How does a small protein grip a surface where greasy side chains lie among charged ones? It must cover the nonpolar atoms without stranding a charge away from water or a partner. That is the problem at this site on a response regulatory domain-containing protein from a Nitrospirota bacterium.

Target sequence: MSGERILIVEDEAIQGMAAKDVLAKDGYDVMPVPFTGEEAIELIEQSPPDLAIIDITLGDEIDGIQVARHLLKKHKVPIIYLTAHTDDETIDEAKKTEPFGFIYKPCEDRDLLKMVDEALKDTDT

Starting minibinder, 66 residues: SAFRRLLRFLEDLLEEARERLRRMGLSPRRVREIMRILKRIAAEILQRFWDREREEERRRRARANQ

Predicted complex (target, then binder):
Amino acid sequence: MSGERILIVEDEAIQGMAAKDVLAKDGYDVMPVPFTGEEAIELIEQSPPDLAIIDITLGDEIDGIQVARHLLKKHKVPIIYLTAHTDDETIDEAKKTEPFGFIYKPCEDRDLLKMVDEALKDTDT
Amino acid sequence: SAFRRLLRFLEDLLEEARERLRRMGLSPRRVREIMRILKRIAAEILQRFWDREREEERRRRARANQ
Repeated sequence: MSGERILIVEDEAIQGMAAKDVLAKDGYDVMPVPFTGEEAIELIEQSPPDLAIIDITLGDEIDGIQVARHLLKKHKVPIIYLTAHTDDETIDEAKKTEPFGFIYKPCEDRDLLKMVDEALKDTDT
Repeated sequence: SAFRRLLRFLEDLLEEARERLRRMGLSPRRVREIMRILKRIAAEILQRFWDREREEERRRRARANQ
């Protein structure tokens, strides 16, 4: 059990809470799940995570890439993007933040846990 | 677990609500607006339940150590 702090930014809030439950049961310290990109930024400013899982699209106003850029301004934190279906332009913009990886929705709990573990091992130095 | 049962229960209720709104003839836009509110309420219920379950687990562990 690692205890690392995980931020989950997902505007489908039940999906965010489901992911929180999975990660918390595996020993991670999952931050409160924000409903908007603005709430995510507020949480980051209070206490940064050790890893962030961010849905690329957070509805119409603030996207997940903007949240990732805000986090990366001050912190070296691995980013895992969640994506369902999006255009190549959006994927290319996400790649500019140099994320650890992408998970395509829907994903199994096992695949989520594996990528989180791999991302955190990659930064454990 | 009780949390997972609540989560699935709320998922089922939200899907039933979406279906009923569509049968009422509401536009897809109006259905999305209403569902956004319902999903936020469901998430707040889940967050509150999750917090209570974690607090009760901490209390159980404290009592077992007495």

Two binder helices face the target's nonpolar Ile14, Met17, Ala18 and Phe35 and its charged Glu12, Lys20, Asp21 and Glu39. Every effect comes from comparing predicted complexes, so structures and outcomes alike are computed, not measured. Each mutant is compared with the parent sequence, meaning the best design so far.

## Mutant 1: F3I+R4L

Problem: Is the F3I+R4L mutant a stronger or weaker binder than the parent sequence?

Solution: Weaker, by prediction. On binder helix 1, Phe3 rests against target Met17 and Asp21, while Arg4 forms a salt bridge with Asp21 and a hydrogen bond to the backbone of target Ala18. The mutant has no reliable modelled placement. Losing the ring or the charge could be responsible, but this pair cannot tell us which.

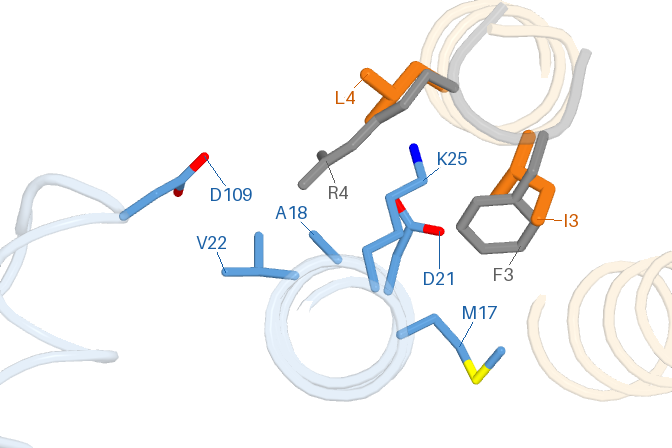
F3I+R4L near target Met17, Ala18 and Asp21, with old side chains gray, new ones orange and target residues blue. Dashes in these pictures mark polar contacts in a single prediction; only those that persist from model to model count as bonds in the text.

## Mutant 2: R4L+L46R

Problem: Would you rate R4L+L46R as positive, negative or null for affinity?

Solution: Negative, most likely, as the prediction has it. Besides removing Arg4, this replaces Leu46 on binder helix 2, which touches target Ile14 and Met17. No dependable complex emerges. A charge pressed against those nonpolar residues is plausibly costly, though neither swap is isolated.

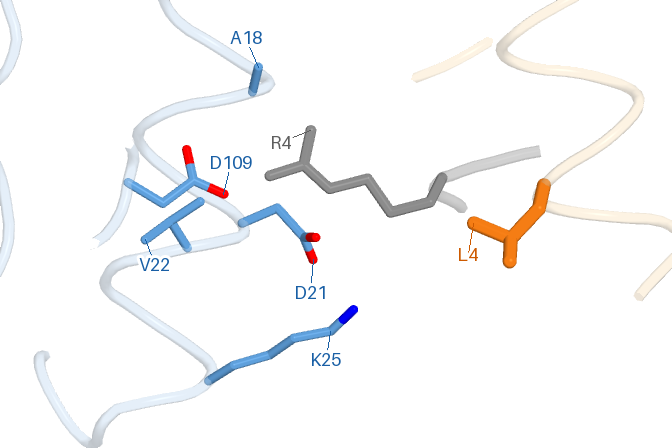
R4L, with the mutant laid onto the parent's pose, near target Ala18, Asp21 and Lys25.

## Mutant 3: R4A+Q47D

Problem: What is your verdict on R4A+Q47D: a help, a hindrance or neither for binding?

Solution: A predicted hindrance. Alanine cannot make Arg4's polar bonds, and on helix 2 a shorter, charged aspartate replaces Gln47, which lies against target Met17. The binder's position becomes uncertain, and either swap may contribute.

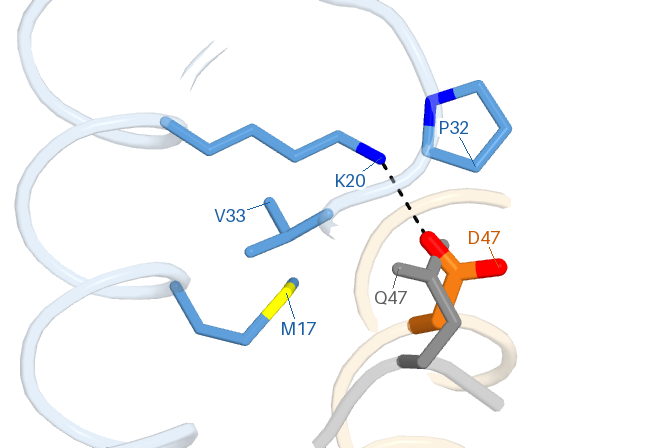
Q47D beside target Met17, Lys20, Pro32 and Val33.

## Mutant 4: L7D

Problem: Does L7D leave the binder's affinity intact?

Solution: No, predicted affinity drops. Leu7 on binder helix 1 covers target Ile14 and Ala18, and with aspartate there the binder finds no convincing fit. The carboxylate would probably have to shed water beside side chains that offer no hydrogen bonds in return.

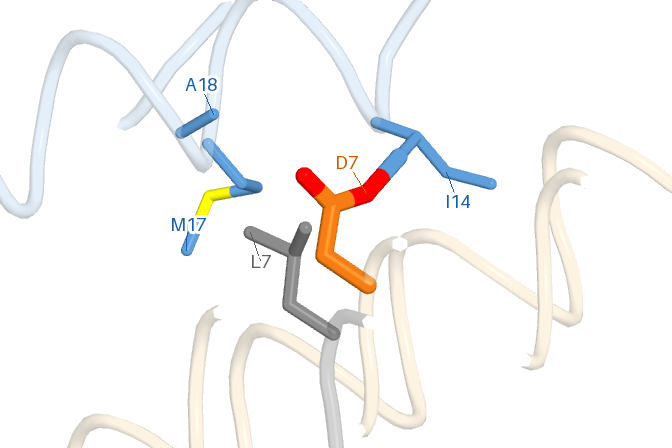
L7D facing target Ile14, Met17 and Ala18.

## Mutant 5: E11A

Problem: Does E11A make a stronger or weaker binder than the parent sequence?

Solution: Neither, it is predicted to be about on par. Glu11 on binder helix 1 touches target Ile14, and so does alanine, suggesting that this contact needs no carboxylate. The swap is not kept.

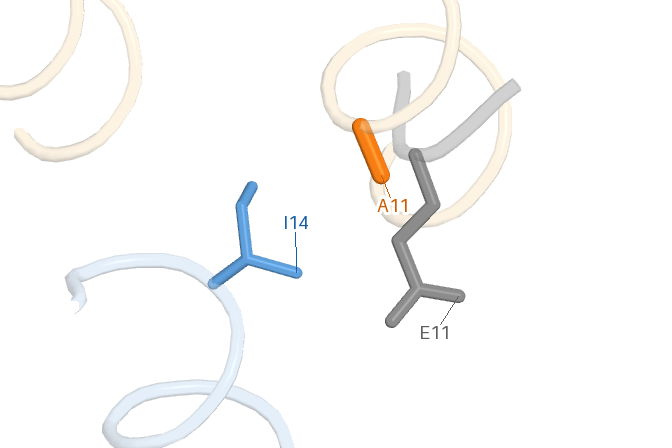
E11A next to target Ile14.

## Mutant 6: L7F+L14F

Problem: Is L7F+L14F positive, negative or null for affinity?

Solution: Negative, we expect. Both leucines sit on binder helix 1 and meet target Ile14, with Leu7 also reaching Ala18. The mutant cannot be placed with confidence. Phenylalanine is still nonpolar, so the bulk or shape of one or both rings may be the trouble.

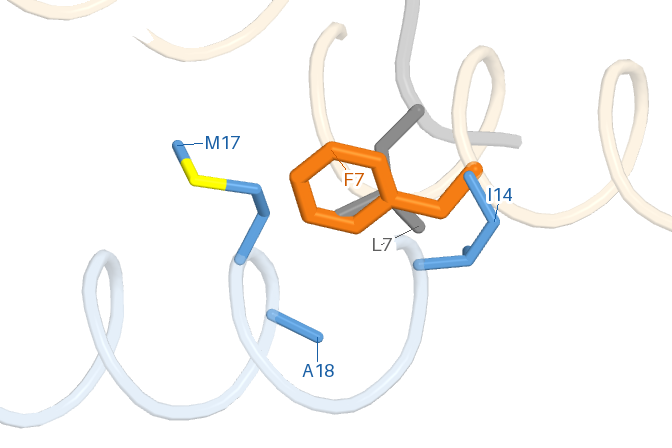
L7F beside target Ile14, Met17 and Ala18.

## Mutant 7: F3Y+L10Y

Problem: Is F3Y+L10Y a help, a hindrance or neither for binding the target?

Solution: A hindrance, as modelled. Binder Phe3 gains a hydroxyl near target Met17 and Asp21, while binder Leu10, which only grazes target Ile14, becomes a large ring. Either might crowd helix 1 against the target, but there is no trustworthy structure to check.

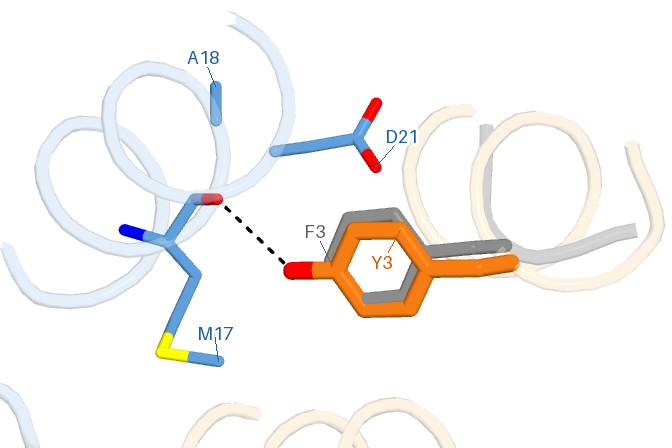
F3Y near target Met17, Ala18 and Asp21.

## Mutant 8: W50H

Problem: Is affinity left intact by W50H?

Solution: No, computed affinity falls. Trp50 on binder helix 2 spreads across target Met17, Lys20 and Ala24, and the histidine mutant settles into no clear binding arrangement. This parent sequence may depend on the larger ring's coverage.

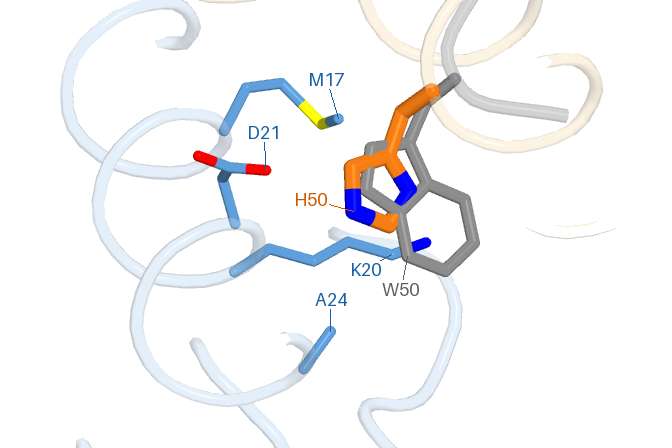
W50H among target Met17, Lys20, Asp21 and Ala24.

## Mutant 9: R40E

Problem: Is the R40E mutant a stronger or weaker binder than its parent?

Solution: Weaker, in the prediction. Arg40 on binder helix 2 leans on target Phe35 and forms a salt bridge with target Glu39. The mutant's placement is unresolved, but reversing the charge presumably turns that attraction into repulsion.

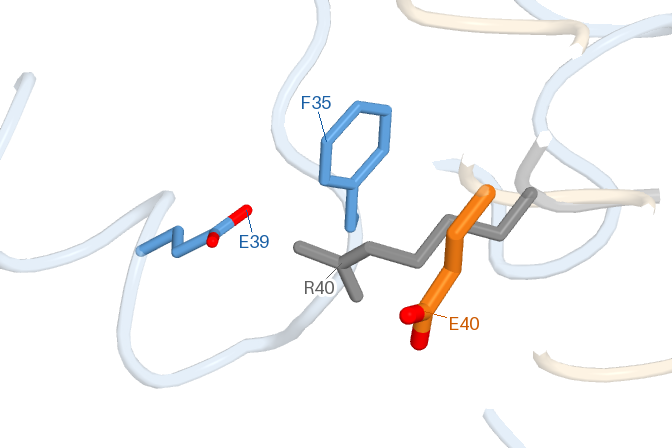
R40E opposite target Phe35 and Glu39.

## Mutant 10: A43L

Problem: How would you rate A43L for affinity: positive, negative or null?

Solution: Positive, by a large predicted margin. Ala43 on binder helix 2 reaches only target Phe35, whereas leucine also reaches Ala13 and Met17, apparently filling a nonpolar space that a methyl group leaves open. Binder Arg36 and Lys39 now contact Phe35 too, while binder Glu11 leaves target Ile14. This mutant becomes the parent sequence.

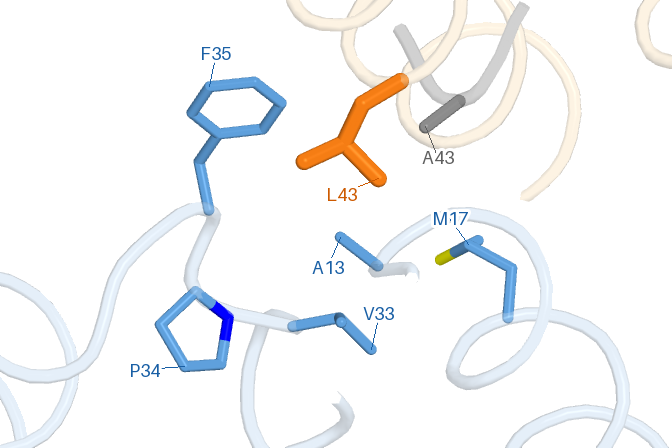
A43L among target Ala13, Met17, Val33, Pro34 and Phe35.

## Mutant 11: F3Y+L7A

Problem: Your verdict on F3Y+L7A: does it help binding, hinder it or neither?

Solution: It is predicted to hinder it severely. Binder Leu7 now spans target Ile14, Met17 and Ala18, and binder Phe3 still meets Met17 and Asp21. The mutant yields no credible complex. Alanine probably leaves nonpolar surface uncovered, and tyrosine's hydroxyl may add its own cost.

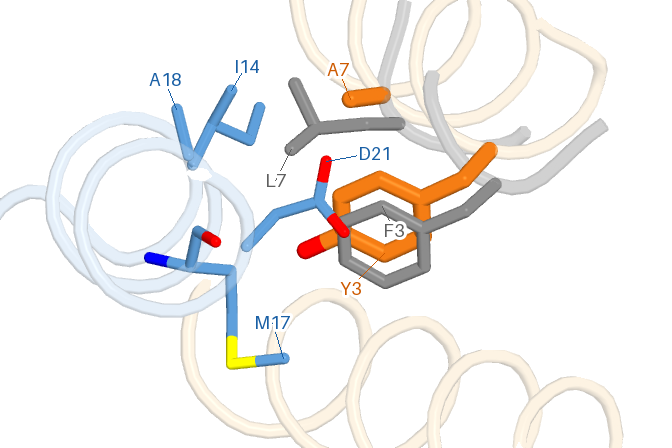
F3Y+L7A facing target Ile14, Met17, Ala18 and Asp21.

## Mutant 12: R36L+L43E

Problem: Does R36L+L43E leave affinity intact?

Solution: No, predicted affinity drops steeply. Binder Arg36 and Leu43 both lie against target Phe35, and how the mutant would sit is unclear. Burying glutamate among target Ala13, Met17 and Phe35 is a likely penalty, although R36L may share the blame.

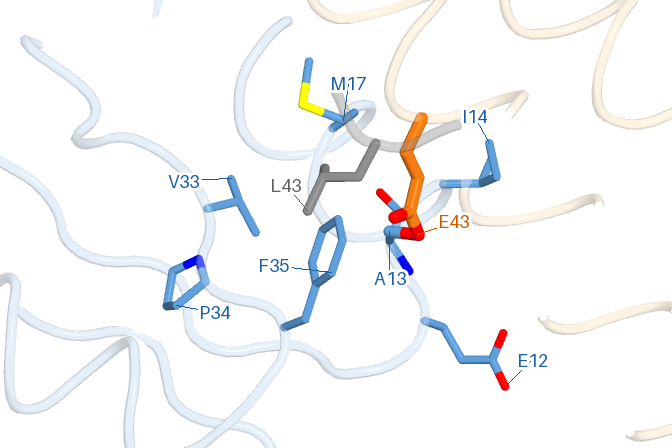
L43E near target Glu12, Ala13, Met17 and Phe35.

## Mutant 13: R4N

Problem: Does the R4N mutant bind more strongly or more weakly than the parent sequence?

Solution: Neither, the two are computed to be about level. Binder Arg4 bonds to target Asp21 and the Ala18 backbone, while asparagine merely brushes Asp21. Those bonds seem to add little here, perhaps because water competes for them. The parent sequence keeps Arg4.

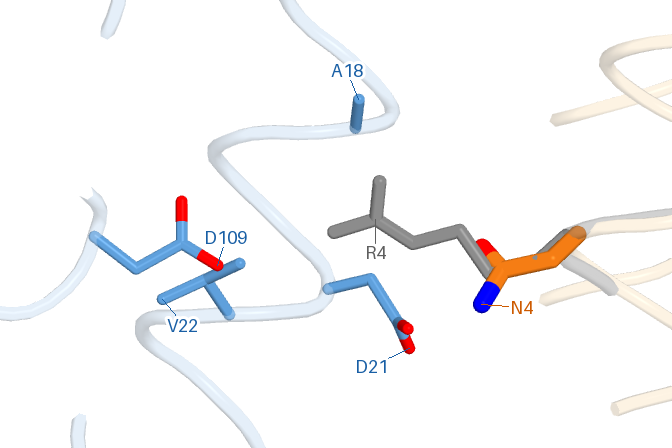
R4N beside target Ala18, Asp21, Val22 and Asp109.

## Mutant 14: R5P+W50H

Problem: Would you call R5P+W50H positive, negative or null for affinity?

Solution: Positive, according to the prediction. Binder His50 keeps tryptophan's contacts with target Met17, Lys20 and Asp21, gives up Ala24, and adds a hydrogen bond to Asp21. Binder Gln47 also gains contact with target Pro32. At position 5 on helix 1, neither arginine nor proline steadily touches the target, so contacts cannot explain any effect there.

Recall that W50H alone fares worse in the starting design. Leu43, Pro5 or both may change what histidine can do, so we cannot credit the hydrogen bond alone. Both swaps enter the parent sequence.

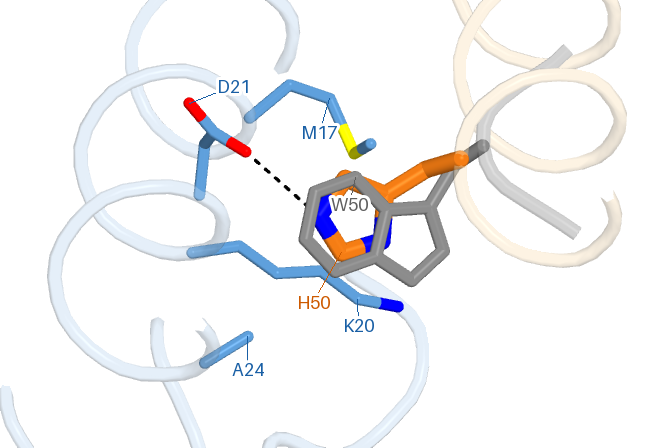
W50H beside target Met17, Lys20, Asp21 and Ala24.

## Mutant 15: R4M+L10M

Problem: What do you make of R4M+L10M: a help, a hindrance or neither for binding?

Solution: Neither, really, as modelled. Binder Met4 still touches target Ala18 but lacks arginine's polar bonds, which again look dispensable. Binder position 10 has no lasting target contact before or after, and Leu7 picks up target Ile14. Neither swap is carried forward.

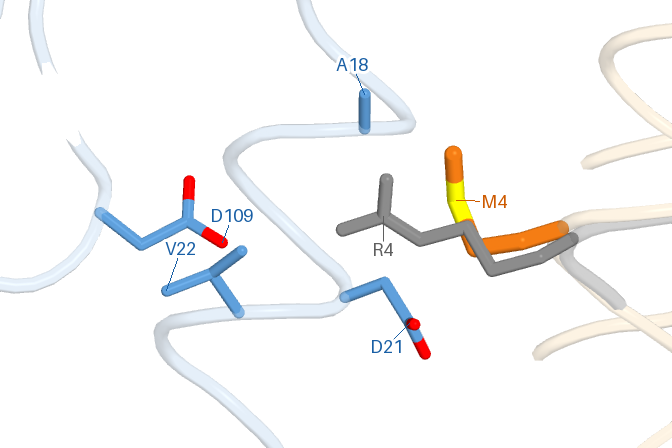
R4M near target Ala18, Asp21, Val22 and Asp109.

## Mutant 16: L43I

Problem: Does the binder's affinity stay intact with L43I?

Solution: No, predicted affinity falls sharply. Binder Leu43 bridges target Ala13, Met17 and Phe35, whereas isoleucine meets Ala13 and Ile14. Binder Leu7 and Glu11 also gain contact with Ile14, but His50 loses its Met17 contact and its hydrogen bond to target Asp21. The two side chains are isomers, so shape is the likely cause: isoleucine branches closer to the backbone and seems unable to fill the same space.

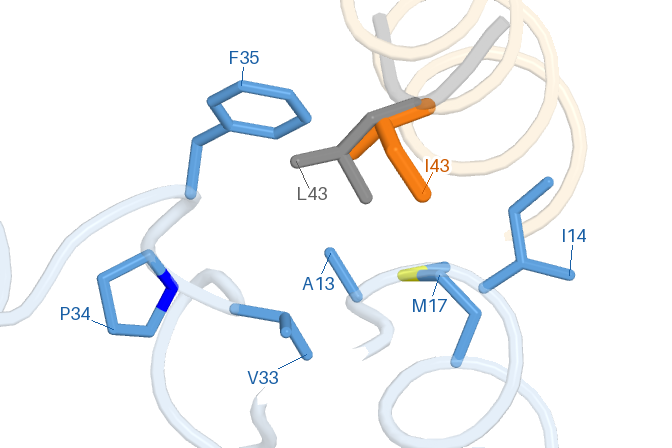
L43I among target Ala13, Ile14, Met17 and Phe35.

## Mutant 17: F3R+R4Y

Problem: Is F3R+R4Y a stronger or weaker binder than the parent sequence?

Solution: Far weaker, by prediction. Arginine replaces the ring lying against target Met17 and Asp21, tyrosine removes binder Arg4's salt bridge, and no well-defined complex results. Since position 4 tolerates asparagine and methionine, suspicion falls on the loss of Phe3, though tyrosine's bulk could also matter. The parent sequence stands.

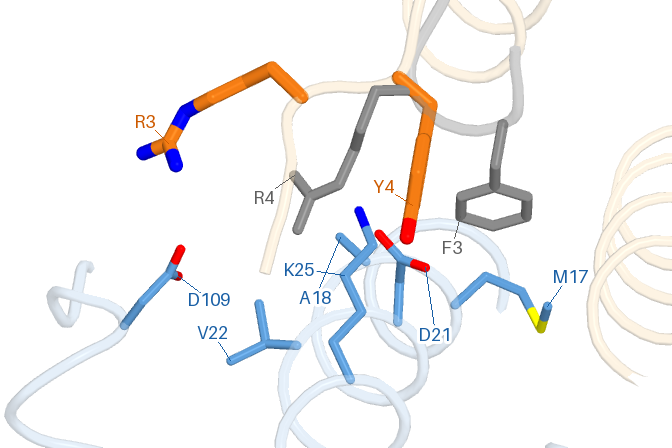
F3R+R4Y, with the mutant laid onto the parent's pose, near target Met17, Ala18, Asp21 and Lys25.

## What this target wants

The best design carries R5P+A43L+W50H. Its interface is confidently modelled, and it is predicted to bind far better than the starting design.

Final sequence: SAFRPLLRFLEDLLEEARERLRRMGLSPRRVREIMRILKRIALEILQRFHDREREEERRRRARANQ

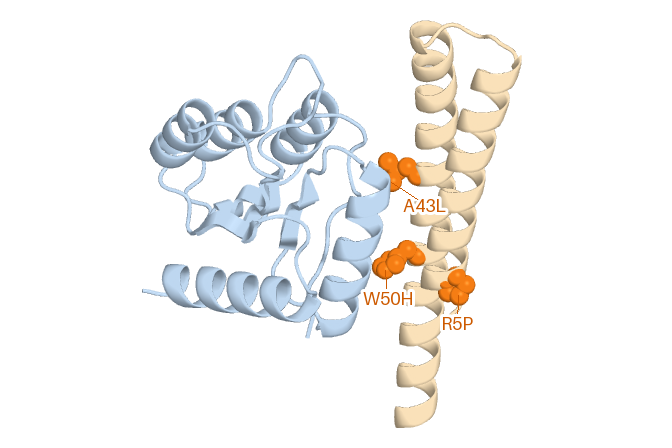
The whole final complex, with the target pale blue, the binder pale orange and the side chains changed by R5P+A43L+W50H as orange spheres.

Above all, the predictions favor leucine at binder position 43, joining target Ala13, Met17 and Phe35. Alanine appears too short there and isoleucine the wrong shape. They also favor keeping the binder's nonpolar Phe3, Leu7 and Leu46 around target Met17, although the evidence for Phe3 and Leu46 comes only from paired swaps.

Around that core, the favored design offers complementary polar groups. Binder Arg36, Lys39 and Arg40 lie against target Phe35 and pair with target Asp60, Glu12 and Glu39 respectively, with only Arg40 tested alone. Binder Gln47 hydrogen bonds to target Lys20 and the Val33 backbone. Position 50 holds a ring against target Met17 and Lys20, and histidine, bonding to Asp21, is favored there in the company of Leu43 and Pro5. Binder positions 4 and 11 look more forgiving.

The predictions advise against placing charge on the nonpolar patch, setting an acid opposite target Glu39, and assuming that one greasy side chain can stand in for another.